Designing a minibinder against COMM domain-containing protein 1

The target is COMM domain-containing protein 1 from the Egyptian fruit bat, Rousettus aegyptiacus. Its site combines a strand edge, a loop bearing a tryptophan, and several helical surfaces.

Target sequence: MAGELESCKPLSGLLNGLAQEAFHGHSGITEELLQSQLYPEVPLEEFRPFLAKMRGILKSIASADMDFNQLEAFLTAQTKKQGGITSDQAAVISKFWKSHKTKIRESLMNQSRWDSELRGLTWRVDGKSQSRHSAQIHTPVAIVELEIGKSGQESEFLCLEFDEAKVNQVLKKLSEVEESISTLMQPA

The starting design is a 68-residue minibinder built of strands: SDRIYFERYRGYIFIQIVRDRYSILIIIDRDGDIQLFVSEDPSEDAFYIRRDGDRVYVYDSDGNLLFN

Modelled complex:
């Protein structure tokens, strides 16, 4: 059983199936399908942790968008880890990433299409009342209401409350963005 | 002319403002903390969001990881 999981023959197919499900939107690829098609002699109970390990490795590589040097260092670390991968498995994973990196990146960009629009924004400042002993304390809060919708649908409203600390955080972040924009707009 | 896009996922809020020469991404996390990013790519493809269960990853158009 363990020797069958260490075989690299079906691993390229497994990685492709994982990528189809995770990155290319194919929700019909189940662990049972992968087990029955690629590792039929391995009980599902033993296959499941192996599948989870391979999924985790692939997701780590993709989330970091690893270049080839980063990939080699990462996979070498995985071969030295207790419960990790074999050198033969690392080679298959490396080859898979080198050949699929561009397609996975393109698919993630296509799936990230924005389908809702911000239709409006209103705001006000309120006094938040609190009592302490013999004095009443008013703390300013910003109330921001976002009007959001998809084409042809009625608007949904989202209300956000920002205390003074969060307002100061926003102002600081906007200043940093303004400096970045100023740099971009400078003549060459 | 500005185009302003919105996404919600697992308590995160994403607002993208696409302008003539740059794009801005605003991320409000589950605690209400705010991150802002600027890209020289003036299109809606300047930032992309990868959804992974309870985790969210955001990349720029060059594939650099900006937020996780």
């Amino acid at each position: 059983m363990a020797g069958e999981l260490e075989s690299c023959k079906p691993l390229s197919g497994l990685l492709n199936g994982l990528a189809q499900e995770a990155f290319h939107g194919h929700s019909g690829i189940t662990e049972e399908l992968l087990q029955s098609q690629l590792y039929p002699e391995v009980p599902l109970e033993e296959f499941r942790p192996f599948l989870a390990k391979m999924r985790g490795i692939l997701k780590s590589i993709a989330s970091a968008d690893m270049d080839f040097n980063q990939l080699e260092a990462f996979l070498t670390a995985q071969t030295k880890k207790q419960g990790g991968i074999t050198s033969d498995q690392a080679a298959v994973i490396s080859k898979f990433w080198k050949s699929h990196k561009t397609k996975i990146r393109e698919s993630l960009m296509n799936q990230s299409r924005w389908d809702s629009e911000l239709r409006g924004l209103t705001w006000r400042v309120d006094g938040k009342s609190q009592s302490r002993h013999s004095a009443q304390i008013h703390t300013p809060v910003a109330i921001v209401e976002l009007e959001i919708g998809k084409s042809g649908q009625e608007s949904e409203f989202l209300c956000l409350e920002f205390d003074e600390a969060k307002v100061n955080q926003v102002l600081k972040k906007l200043s940093e963005v303004e400096e970045s924009i100023s740099t971009l707009m400078q003549p060459a | 002319s500005d185009r302003i896009y919105f996404e919600r996922y697992r308590g995160y809020i994403f607002i993208q403002i696409v302008r003539d020469r740059y794009s801005i991404l605003i991320i409000i996390d589950r605690d209400g903390d705010i991150q802002l990013f600027v890209s020289e790519d003036p299109s809606e493809d300047a930032f992309y969001i990868r959804r992974d269960g309870d985790r969210v990853y955001v990349y720029d158009s060059d594939g650099n990881l900006l937020f996780n």

All structures and outcomes here come from computational prediction and assessment of the interface, not from measurement.

At the start, the binder's first strand pairs with the backbone of target Ser116 and Leu118. Side chains from several strands surround target Trp114, the fourth strand lies against the target's C-terminal helix, and the fifth and sixth reach other helices. Each round changes the running best and is compared with it.

Round 1 tries Y22R, which underperforms in silico. In a binder loop, Tyr22 rests against target Ile181 and Met185, and with arginine there the binder cannot be placed reliably. A charged group probably suits this hydrophobic patch less well than an aromatic ring. Tyrosine stays.

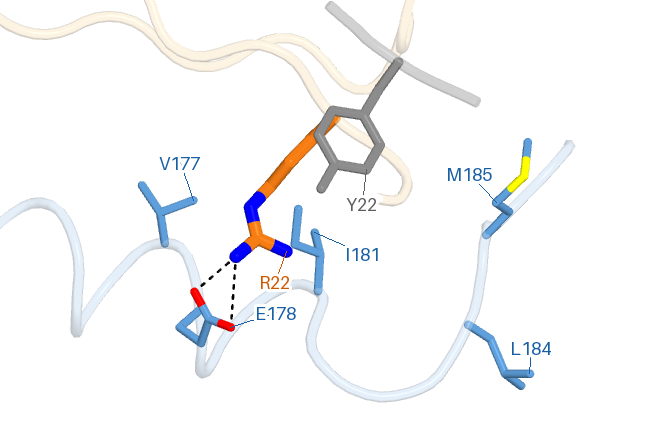
Y22R near target Ile181 and Met185, with the old side chain in gray, the new one in orange and target residues in blue. The close-ups each come from a single predicted structure, whose polar contacts are dashed; the text goes by what most predictions agree on, which may be fewer bonds.

Round 2 combines I4V+I34V+E40K, and predicted binding is stronger. On the binder's first strand, Val4 preserves the backbone hydrogen bond and packing with target Leu118. On the fourth, Val34 keeps target Val170 but loses Phe162, while loop residue Lys40 meets target Leu184 as glutamate did. Binder Ile13 and Val38 gain contact with target Leu160 and Leu184, respectively, suggesting a closer fit. No single change can take the credit, and all three are carried forward.

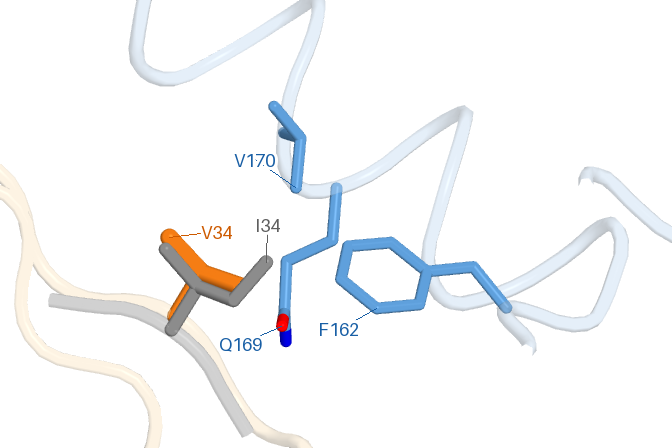
I34V beside target Phe162, Gln169 and Val170.

Round 3, F6Q+Q16K+Y48F, gives a far poorer predicted binder and is discarded. In the running best, binder Phe6 contacts target Ser116, Ile148 and Leu158, Gln16 meets target Trp114, and Tyr48 meets target Met109. The variant has no dependable bound arrangement. Putting a polar amide against hydrophobic strand residues is a plausible cost, but the three effects cannot be separated.

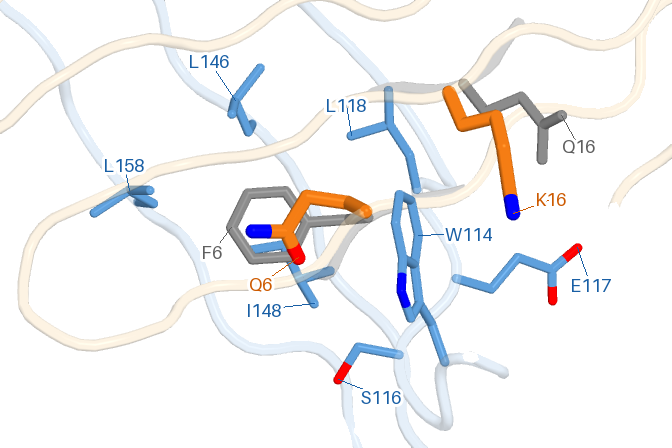
F6Q and Q16K with target Trp114, Ser116, Ile148 and Leu158.

Round 4 introduces V4I+F6L+I49V, which is expected to reduce affinity. The model no longer settles on a binding position. Ile4 merely restores the starting residue, so suspicion falls more on the smaller side chains replacing binder Phe6, against the target's strands, and Ile49, against target Trp114. Neither is isolated here, and the set is dropped.

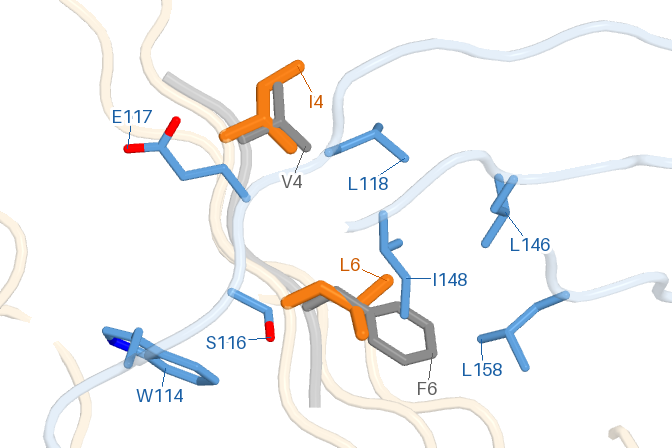
F6L and V4I near target Leu118, Ile148 and Leu158.

In round 5, I13L is predicted to be deleterious. Either side chain on the binder's second strand reaches target Leu158 and Leu160. However, binder Phe6 gives up packing against target Ser116 and Leu158 and meets Leu118 instead. Moving a side chain's branch point seems enough to disturb its neighbour, and Ile13 remains.

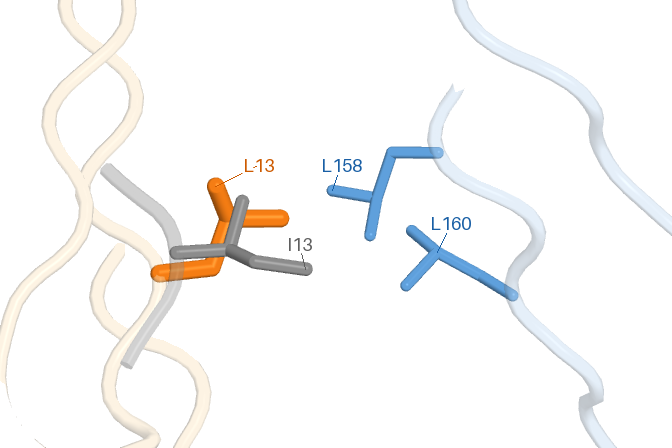
I13L against target Leu158 and Leu160.

Round 6 tests L25Y+L36I+Y48L, and predicted binding is weaker. Beforehand, binder Leu25 touches target Trp114, Leu36 lies among target Lys173, Leu174 and Val177, and Tyr48 touches target Met109. Afterwards, the complex is too uncertain to read. Crowding at the tryptophan or a poorer fit along the helices could contribute. None of the changes is kept.

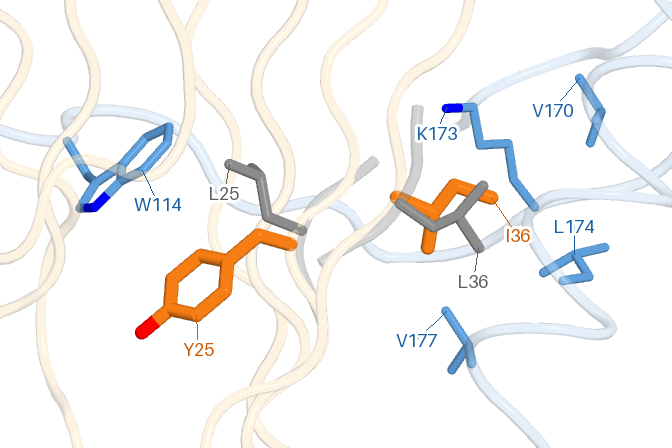
L36I and L25Y with target Trp114, Lys173, Leu174 and Val177.

Round 7 makes E7K, which outperforms the running best in silico. On the binder's first strand, Glu7 lies against target Trp114 but close to the like charge of Asp115. Lysine retains the packing and donates a hydrogen bond to the backbone of target Arg113. Binder Gln16 and Gln35 also gain hydrogen bonds to target Trp114 and Lys173, respectively. A positive hydrogen bond donor appears to suit this loop, and Lys7 is adopted.

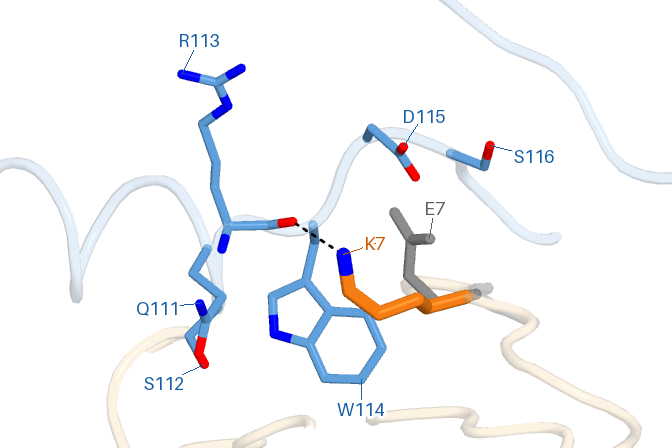
E7K beside target Arg113, Trp114 and Asp115.

Round 8, R50F, is expected to enhance affinity. On the binder's fifth strand, arginine contacts target Leu108, whereas phenylalanine covers both Leu108 and Met109. Binder Tyr48 recovers contact with target Met109, and binder Asp52 forms a salt bridge with target Lys59. The ring probably complements this nonpolar helical surface better than a charged group. Phe50 joins the running best.

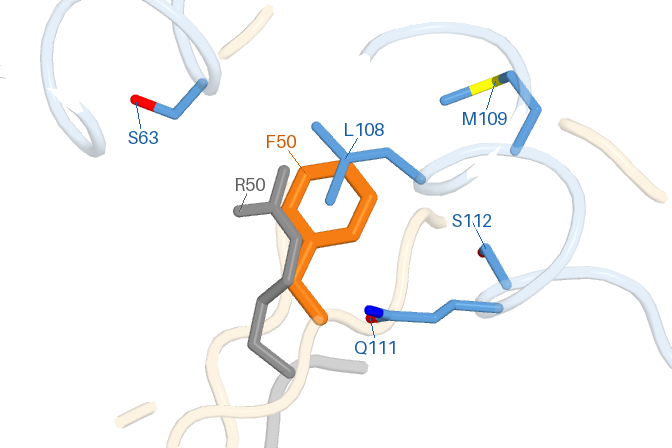
R50F near target Leu108 and Met109.

With K7I in round 9, predicted binding is much weaker. Isoleucine still lies against target Trp114, but cannot make the hydrogen bonds that binder Lys7 now offers the backbone of target Gln111 and Arg113. The bonds from binder Gln16 and Gln35 also disappear. This suggests that lysine contributes more than the mere absence of a negative charge, and it stays.

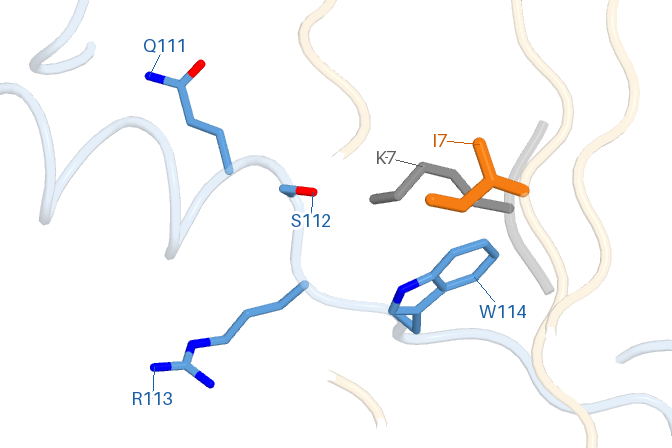
K7I with target Gln111, Arg113 and Trp114.

Round 10 tries Y59H, which is predicted to be neutral. On the binder's sixth strand, histidine meets target Ser63 as tyrosine does, and binder Arg51 adds packing against target Gln111. Either flat ring seems adequate. The running best retains Tyr59.

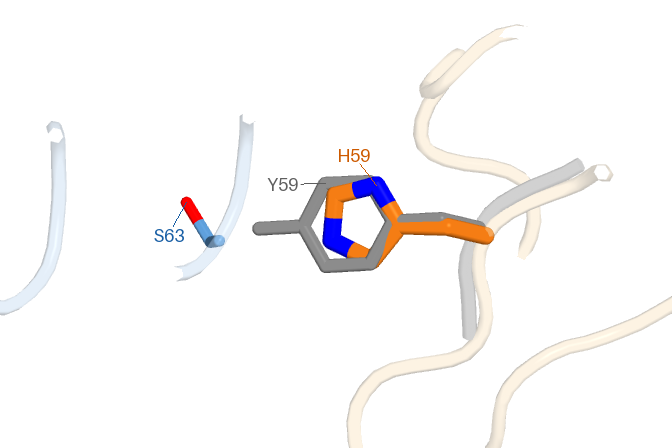
Y59H beside target Ser63.

Round 11, Y48Q, performs about as well as the running best in silico. Glutamine on the binder's fifth strand preserves the contact with target Met109, so an aromatic ring appears unnecessary in this setting. The change is not carried forward.

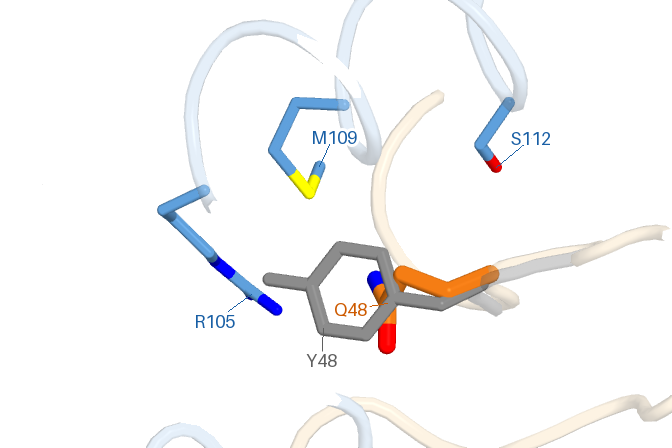
Y48Q near target Arg105, Met109 and Ser112.

In round 12, Q16L leaves predicted binding essentially unchanged. Leucine on the binder's second strand keeps glutamine's packing against target Trp114 but loses its hydrogen bond. Added hydrophobic character may offset that loss. The running best keeps Gln16.

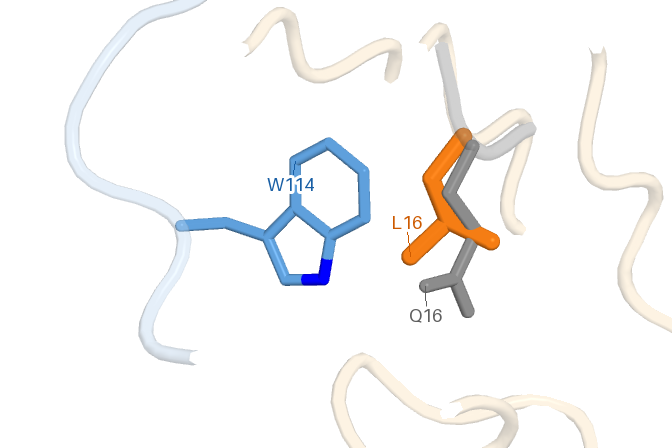
Q16L against target Trp114.

Round 13 makes I49S, a poorer predicted binder. On the fifth strand, Ile49 rests against target Trp114 and hydrogen bonds through its backbone to target Ser112. Serine only grazes target Leu108, Gln111 and Ser112, and nearby hydrogen bonds shift or disappear. Although binder Phe50 gains contacts, serine is probably too small and polar to support the tryptophan. Isoleucine is retained.

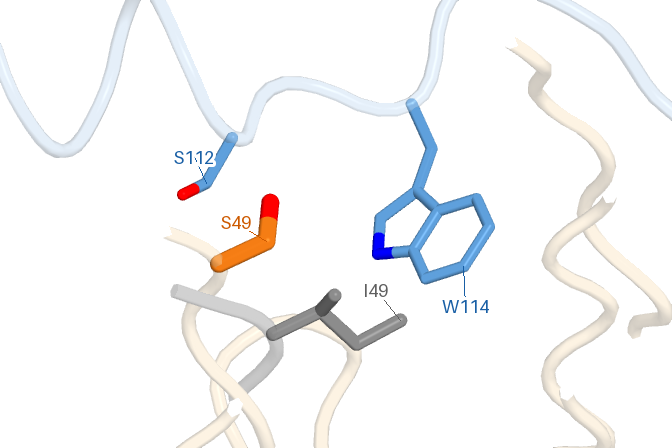
I49S with target Ser112 and Trp114.

Round 14 introduces D45P, which is predicted to be beneficial. In a binder loop, Asp45 has no lasting contact with the target, whereas proline settles against target Met109 and Ser112. Binder Tyr48 also gains target Ser63, Leu108 and Ser112. Hydrogen bonds from binder Lys7 and Glu44 are lost, so the added packing, perhaps helped by a stiffer loop, seems to outweigh them. Pro45 is carried forward.

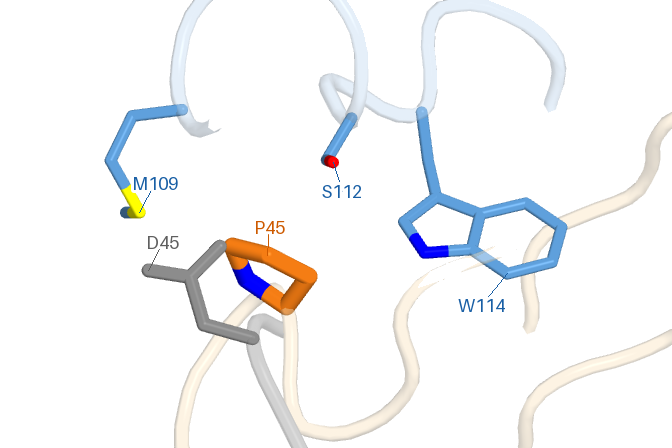
D45P near target Met109, Ser112 and Trp114, with the old binder laid onto the new pose.

Round 15 applies Q16L to this design, and it outperforms the running best in silico. Here binder Gln16 already lacks its hydrogen bond to target Trp114, so leucine preserves the packing without giving up a bond. That may explain the difference from round 12. Binder Glu44 gains packing against Trp114 and a hydrogen bond to its backbone, while the first strand loses some packing against target Ser116 and Glu117. Leu16 is kept, showing that a change's predicted value can depend on its surroundings.

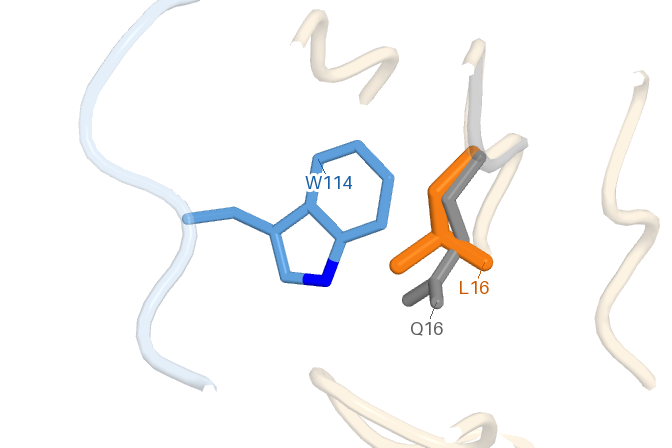
Q16L beside target Trp114.

Round 16, P45R, is expected to reduce affinity. Arginine in this binder loop keeps target Met109 but loses Ser112. Binder Glu44 also stops packing against target Trp114, as does binder Ile15 against target Leu118. Proline's compact ring may hold a shape that a long, flexible side chain does not, and it remains.

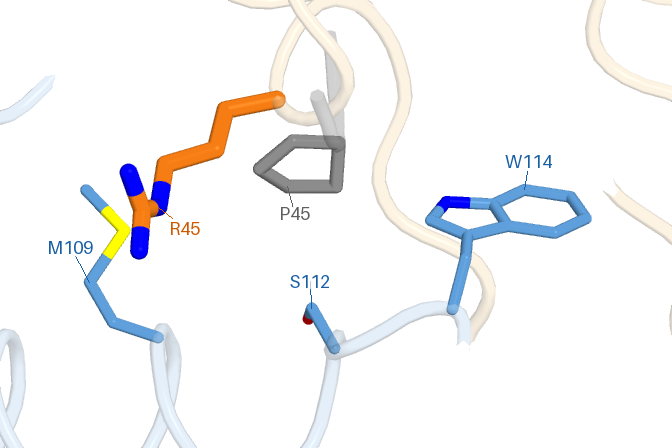
P45R with target Met109, Ser112 and Trp114.

Round 17 tests Y59R, which underperforms greatly in silico. Binder Tyr59 now spans target Lys59, Ser60 and Ser63, while arginine reaches only Ser63. Since histidine was tolerated earlier, the cost may lie in losing a ring or in bringing a full positive charge near the target's lysine. The change is rejected.

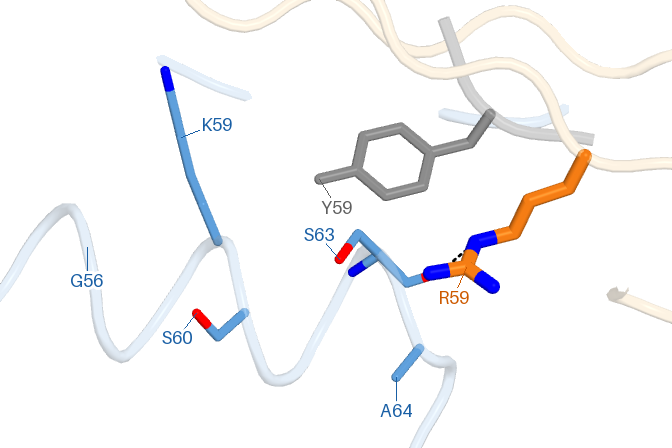
Y59R near target Lys59, Ser60 and Ser63.

The best design overall comes from round 15 and carries I4V+E7K+Q16L+I34V+E40K+D45P+R50F. It is a far better predicted binder than the start, with a confidently modelled interface.

Final sequence: SDRVYFKRYRGYIFILIVRDRYSILIIIDRDGDVQLFVSKDPSEPAFYIFRDGDRVYVYDSDGNLLFN

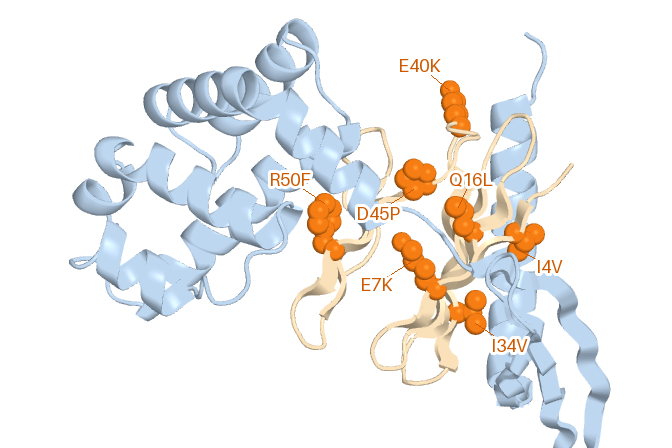
The final complex, with the target in pale blue, the binder in pale orange and side chains that differ from the start as orange spheres.

For this target, the predictions favor a binder that pairs with the strand edge through positions 4 and 6, with Phe6 and Ile13 covering the adjacent hydrophobic residues. They favor enclosing target Trp114 with binder Tyr5, Phe14, Leu16, Leu25 and Ile49, accompanied by a positive hydrogen bond donor at position 7. Binder Tyr22, Val34, Leu36 and Val38 supply nonpolar surface along the target's C-terminal helix. Against the other helices, the preferred binder residues are proline at 45, phenylalanine at 50 and a ring at 59, while position 48 tolerates glutamine in the one setting tested.

The predictions argue against arginine at binder positions 22, 45, 50 and 59, glutamate or isoleucine at 7, and a small polar residue at 49. Even leucine for isoleucine at 13 carries a predicted cost. Binder Phe6, Leu25 and Leu36 are also safest left in place, though the evidence there comes only from combined changes.